The target is a bacterial DUF4868 domain-containing protein. Its binding site is built around an exposed β-strand, together with neighbouring strands, loops and part of a helix.

Target sequence: MSEMFYVTLRYRIKIFKSMSEVELYLIQDGDNCTIYTLQFLRDTENEFEKFISKFKESAEYSEDYIRIAAFISRIARTGASERYFRQEGKMNDSVVALPVISSKLRLYCLRLSDKILILGNGGVKSTRTYDEDPTLKGYVMTLQKFENLLRQGIEDGSVTLTETTIGTDNIFEL

The starting design is a 79-residue minibinder: MPEYEILAYYRRGDRLYADTDQAVLIFFQRDPELPITVYVFPSEEYLGYSDEEIEEIARRIIEENPEEIRRRYIEEMRR

Co-folded model of the target and the binder:
Amino acid sequence: MSEMFYVTLRYRIKIFKSMSEVELYLIQDGDNCTIYTLQFLRDTENEFEKFISKFKESAEYSEDYIRIAAFISRIARTGASERYFRQEGKMNDSVVALPVISSKLRLYCLRLSDKILILGNGGVKSTRTYDEDPTLKGYVMTLQKFENLLRQGIEDGSVTLTETTIGTDNIFEL
Amino acid sequence: MPEYEILAYYRRGDRLYADTDQAVLIFFQRDPELPITVYVFPSEEYLGYSDEEIEEIARRIIEENPEEIRRRYIEEMRR
């Protein structure tokens, strides 16, 4: 006996002709800092997962990775104090790098406040400045572009920014 | 009409990916009362097609594989 009724699944199709669409992804709602990252829609890993995959078990850089992970854990508990980061780019740029201590490894971040941090991707800095390395430059530019789009969303009401959270369902096209 | 080939199905989190030679389809549903959202990333050959043509490609893949897509989506979402 066949079923009398099929529940027809309804589909809403959205087409993307570029690979530059991202969503905000919550990593951790920490006691004193909410920590996010970016998820490119096409990718199966978010940006912080990509960083982890590259370095957590690296023969050469796993100790550097462990120190960055310790900073992230501390930030979640105590807040994203400016003292934990290196300034990268322009003086008033919210894009910064972990760790403040001497390290070949960098994790680029967008620090909106003590209470809101967005983790990007990162890599080994072997040049004098990040912008001499096309890969590192790309990670920083991704965060700079996202910050601009985030501000536009706040202005038009599609993004709700509280003291501790970013509320949005936006797809951001970088 | 060119034939397509489904290369793989895989899952990450609450999303099902159908990787094909014509497009990657990404299925998810934020609210069970709403339609399933399908993100469509056409392959390079099809970037010049109109949105309507690309939507037709995606709907063909969905409609011709309803048991595979529905079963994989439902089974992996019902944990």

All structures and effects on binding described here come from computation, not from experiment. In the starting model, strand 4 of the binder pairs with the target backbone from R10 to F16. Binder strands 1 and 2 approach the target loop containing D43 and T44, while helix 1 covers target Y11, I13 and I15. Each variant is made from, and compared with, the best design so far, called the template.

## R30Y

Binder R30 lies in a loop and forms a salt bridge with target D169. The computed result of R30Y is weaker binding, so the starting design remains the template. The tyrosine finds no lasting partner, which suggests that a useful charge pair is lost without compensation.

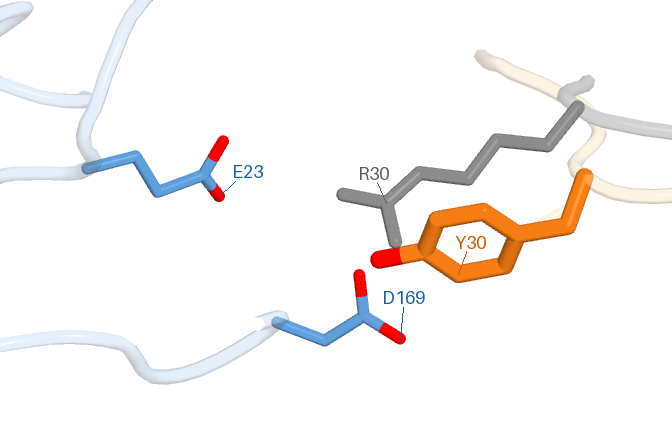
R30Y near target E23 and D169, with the old side chain in gray, the new one in orange and target residues in blue. These views use one predicted model apiece and draw its polar contacts as dashes; the text goes by what most predictions agree on, which may be fewer bonds.

## R12H

On binder strand 1, R12 rests against target T44, hydrogen-bonds to its backbone and forms a salt bridge with E49. R12H raises predicted affinity and becomes the template. Histidine keeps both T44 interactions and hydrogen-bonds to E49, so a compact polar side chain appears sufficient. Elsewhere, binder R59 and E63 gain hydrogen bonds to target Y11, which may contribute, while binder F27 and R70 lose contact with target Y11 and L9, respectively.

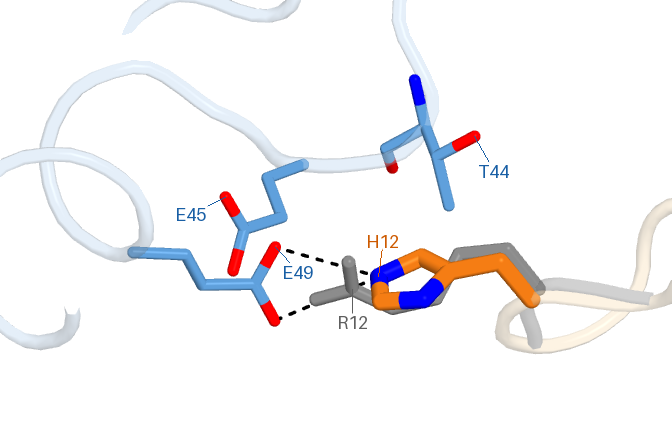
R12H beside target T44, E45 and E49.

## R15L

Binder R15, on strand 2, forms a salt bridge with target E23. The prediction for R15L is sharply reduced binding, and arginine is retained. The variant cannot be placed reliably on the target. Leucine probably fails because it offers neither the charge nor the hydrogen-bonding reach of arginine.

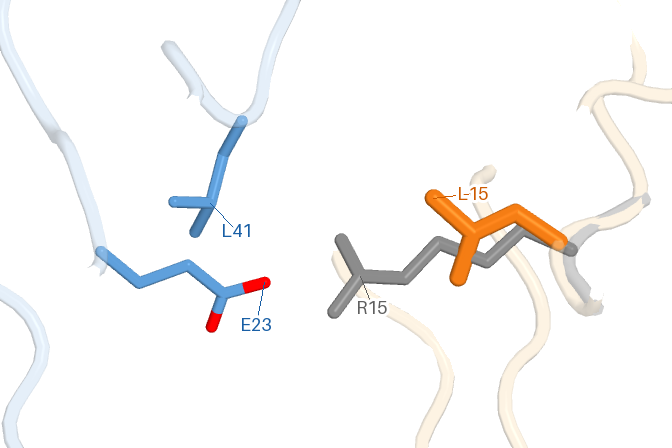
R15L overlaid on the template's pose, with target E23 and L41.

## H12M

Binder H12 hydrogen-bonds to target E49 and the T44 backbone. The expected effect of H12M is that binding becomes much weaker, so histidine stays. Methionine still lies against T44 but makes neither hydrogen bond, implying that this position needs polar interactions as well as packing.

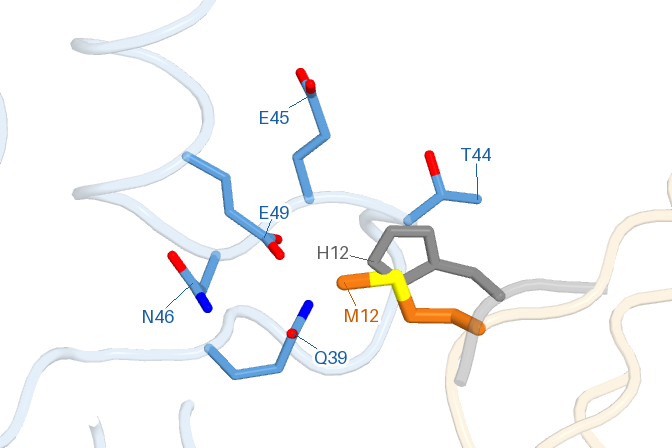
H12M among target Q39, T44, E45, N46 and E49.

## E33D

Binder loop residue E33 only grazes target R10. The modelled consequence of E33D is essentially preserved binding, and the substitution is not carried forward. The shorter aspartate has no persistent target contact, but there was probably little to lose.

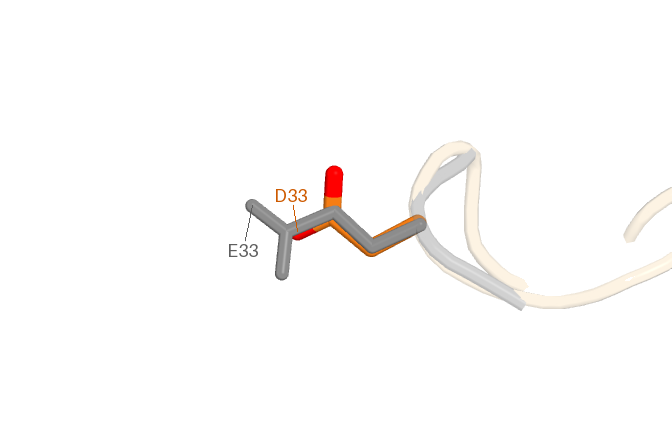
E33D, with no target residue near enough to be drawn.

## Y39N

Y39, on binder strand 4, nestles against target K14, F16, L41 and I171. Weaker binding is computed for Y39N, and the template is unchanged. Asparagine keeps only the F16 contact, although binder T37 now meets target K14. The small amide seems unable to cover the largely nonpolar patch that the aromatic ring spans.

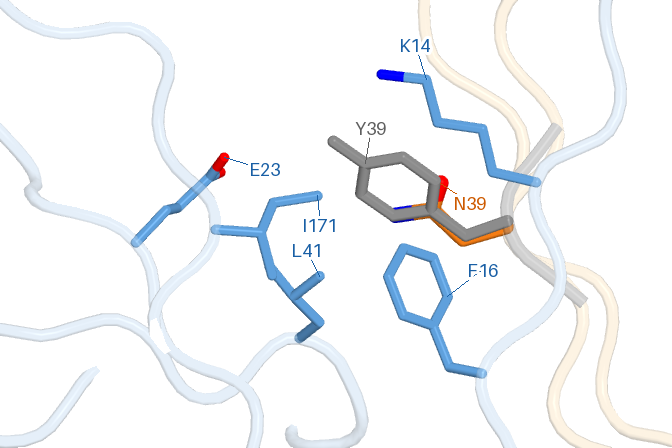
Y39N with target K14, F16, E23, L41 and I171.

## I36D and F41K

Both substitutions fall on binder strand 4. I36 touches target Y11 and pairs with the backbone of R10 and R12, while F41 lies against target F16, L41 and R42. Together, I36D and F41K greatly lower predicted affinity and are discarded. No dependable bound arrangement emerges. Placing charges against hydrophobic surfaces is a plausible cause, though the two effects cannot be separated.

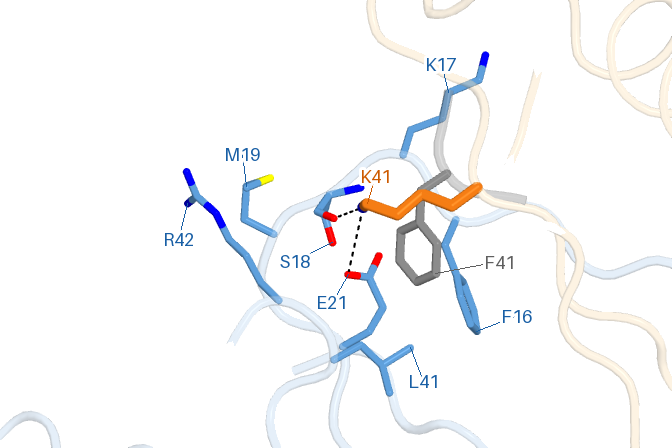
F41K with target F16, K17, S18, M19, E21, L41 and R42.

## R15E

R15E reverses the charge of the binder residue that pairs with target E23. The prediction is a large reduction in binding, so the template keeps R15. The binder's placement becomes uncertain, plausibly because glutamate turns an attraction into a repulsion and cannot donate hydrogen bonds as arginine does.

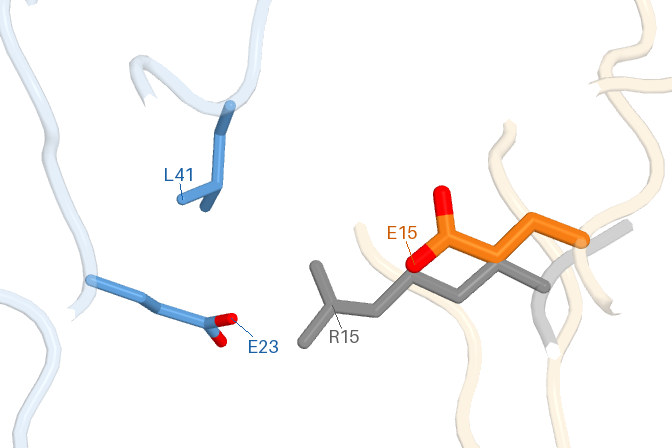
R15E near target E23 and L41.

## Y17F and I36F

Binder Y17, on strand 2, hydrogen-bonds to the backbone of target D43, and binder I36 contacts target Y11 from the paired strand. The expected effect of Y17F with I36F is that binding becomes stronger, and both enter the template.

F17 now rests against D43, while F36 keeps the strand pairing and reaches target L9 as well as Y11. Binder E33, P35 and I62 gain contacts with target R10, R12 and I13, respectively, although binder H12 loses its bond to the T44 backbone. Broader nonpolar packing may explain the gain, but neither substitution can be credited alone.

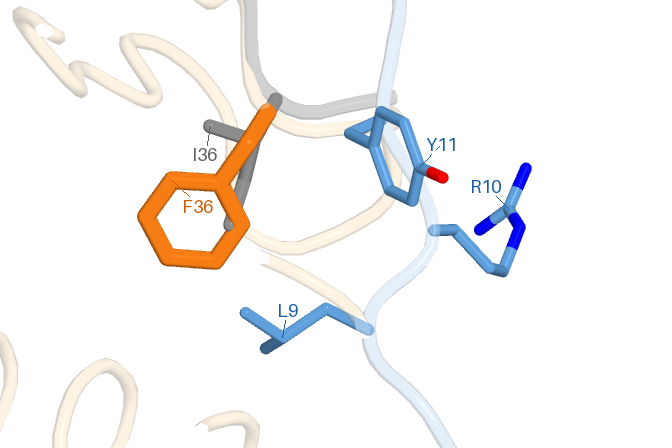
I36F beside target L9, R10 and Y11.

## S43K

Binder S43 sits in a loop with no sustained target contact. The predicted consequence of S43K is weakened binding, and serine is kept. The lysine just brushes target R42, and binder V38 loses its contact with target Y11. Bringing two positive charges together may be unfavourable, although so faint a contact is weak evidence.

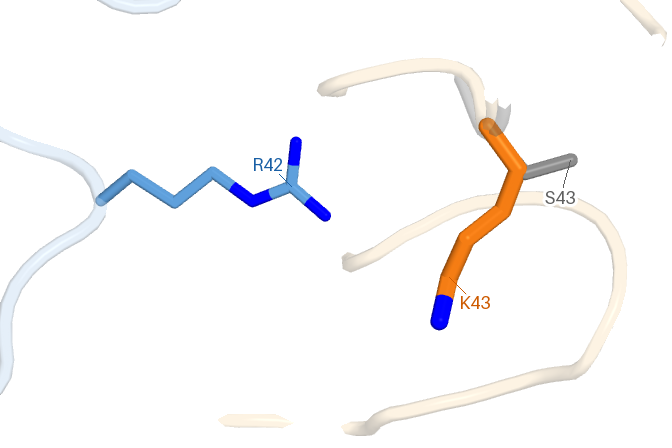
S43K near target R42.

## T37E and L47S

Binder T37, on strand 4, makes marginal contact with target R12, and binder loop residue L47 leans on target K17. Much weaker binding is computed for T37E with L47S, and neither is adopted. E37 remains marginal, S47 scarcely reaches K17, and binder V40 loses target I13, although H12 regains its bond to the target's T44 backbone. Reduced hydrophobic packing may be responsible, but each substitution's share is unknown.

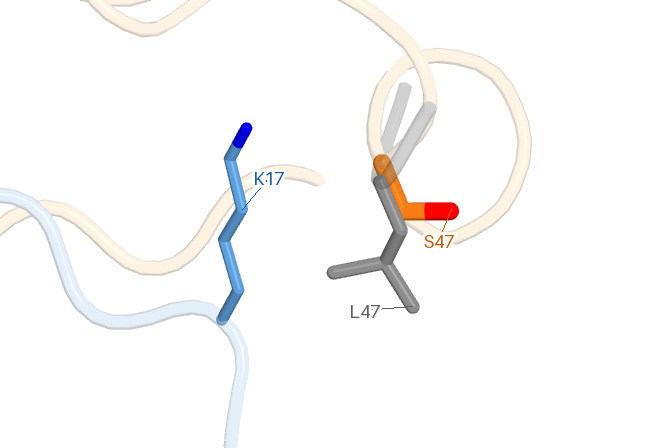
L47S beside target K17.

## F17P

Binder F17 contacts target D43 from strand 2. F17P lowers predicted affinity severely and is rejected. The model yields no trustworthy complex. Proline lacks a backbone amide hydrogen and restricts the chain's geometry, so it probably distorts the strand that also carries binder R15.

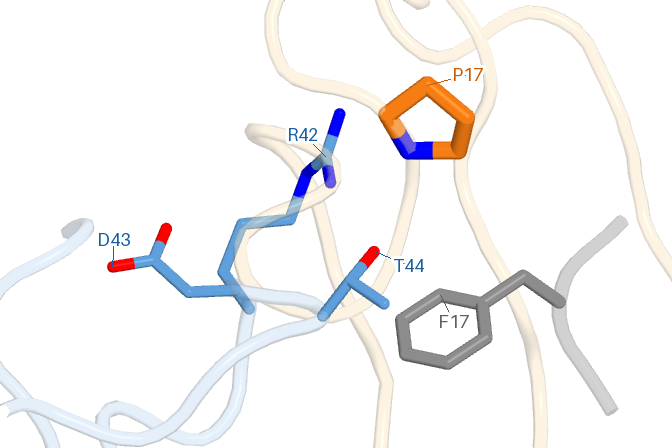
F17P overlaid on the template's pose, with target R42, D43 and T44.

## V40F

V40, on binder strand 4, fits against target I13 and I15 and pairs with the backbone of K14 and F16. The prediction for V40F is reduced binding, so valine stays. Phenylalanine preserves the pairing and the I15 contact but loses I13, which binder A58 now touches. Binder P35 and I54 also lose contacts, suggesting that the larger ring disturbs the surrounding fit.

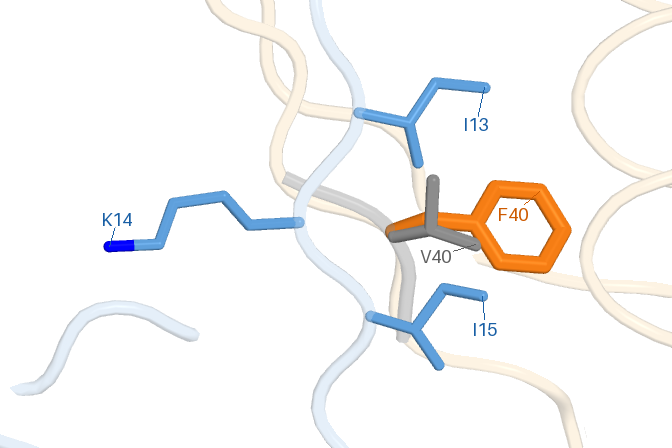
V40F with target I13, K14 and I15.

## R15Y

In the current template, binder R15 hydrogen-bonds to the backbone of target L41, D43 and T44. The expected effect of R15Y is that binding becomes far weaker, and the variant is set aside. Its bound position is unresolved. A single hydroxyl on a rigid ring presumably cannot replace the several donors of arginine's guanidinium group.

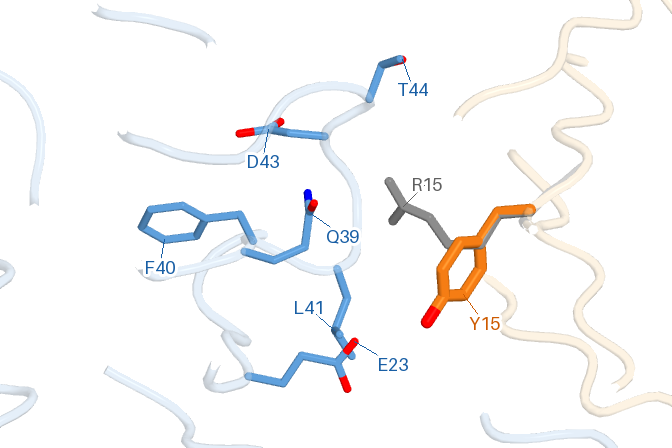
R15Y overlaid on the template's pose, with target E23, Q39, F40, L41, D43 and T44.

## F28K

Binder F28, on strand 3, has no stable contact with the target. The modelled consequence of F28K is strengthened binding, and this variant becomes the template. Lysine forms a salt bridge with target E23, the likely source of the gain. Binder Y39 also hydrogen-bonds to E23, and H12 and L47 add interactions with target E49 and K17, respectively, while binder P35 and I54 lose some packing.

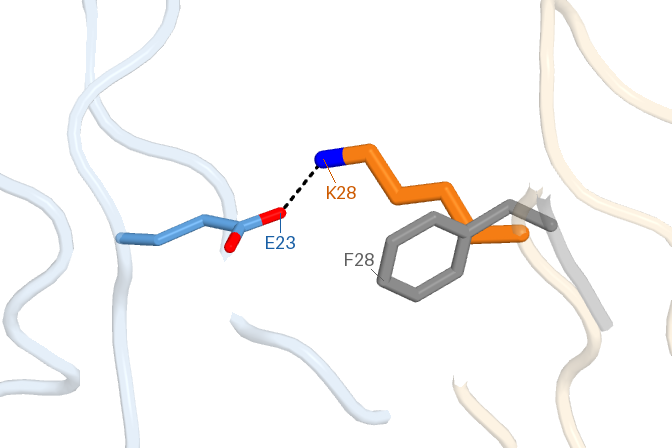
F28K beside target E23.

## K28E

K28E reverses the binder's side of the new salt bridge to target E23. Far weaker binding is computed, so lysine is retained. Glutamate makes no lasting target contact and is probably repelled by E23. Binder R15 now pairs with E23 and gives up target Q39, while binder H12 trades packing against E49 for a bond to the T44 backbone.

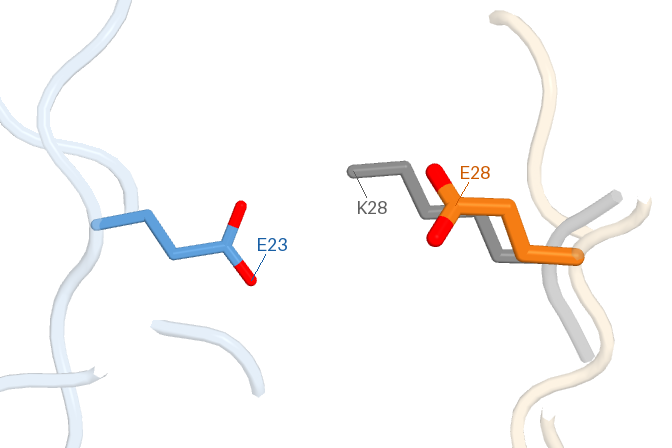
K28E near target E23.

## R15Y and P66F

Binder R15 engages target Q39 and the backbone of L41, D43 and T44, while P66, on binder helix 2, touches target L9. Combining R15Y with P66F greatly lowers predicted affinity, and the template stands. No well-defined complex is obtained. Because R15Y alone is similarly damaging in an earlier template, it may account for the loss; the effect of P66F itself is unknown.

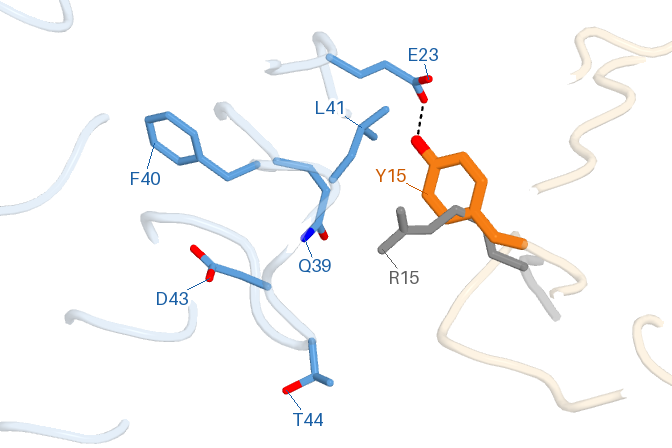
R15Y among target E23, Q39, F40, L41, D43 and T44.

## The resulting design and the target's preferences

The best design overall is the F28K variant, which also carries R12H, Y17F and I36F. It is predicted to bind far more strongly than the starting design, and its interface is modelled with confidence.

Final sequence: MPEYEILAYYRHGDRLFADTDQAVLIFKQRDPELPFTVYVFPSEEYLGYSDEEIEEIARRIIEENPEEIRRRYIEEMRR

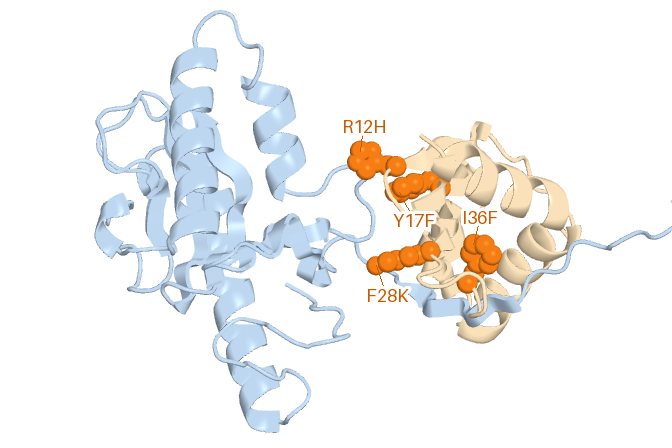
The whole final complex, with the target in pale blue, the binder in pale orange and side chains that differ from the start as orange spheres.

The predictions favour a binder that pairs strand 4 with the target backbone from R10 to F16 and supports that pairing with well-fitted hydrophobic side chains. Position 39 suits an aromatic ring spanning target K14, F16, L41 and I171, whereas position 40 does better with compact valine than with phenylalanine. Binder F17, F36, F41 and L47 extend the packing, although the case for these particular side chains rests mostly on paired substitutions.

Beside this core, the models favour specific polar partners. Position 15 calls for arginine, which in the final design bonds to target Q39 and the adjoining loop backbone; every replacement tried causes a large predicted loss. Position 12 does best with histidine, hydrogen-bonded to target E49, and position 28 with lysine, opposite target E23. Binder R30, which pairs with target D169 in the starting model, is also worth keeping.

The predictions argue against acidic residues facing target E23, nonpolar replacements at binder positions 12 and 15, and proline within strand 2. They also disfavour lysine at binder position 43, near target R42, and the combined introduction of charges at hydrophobic positions 36 and 41.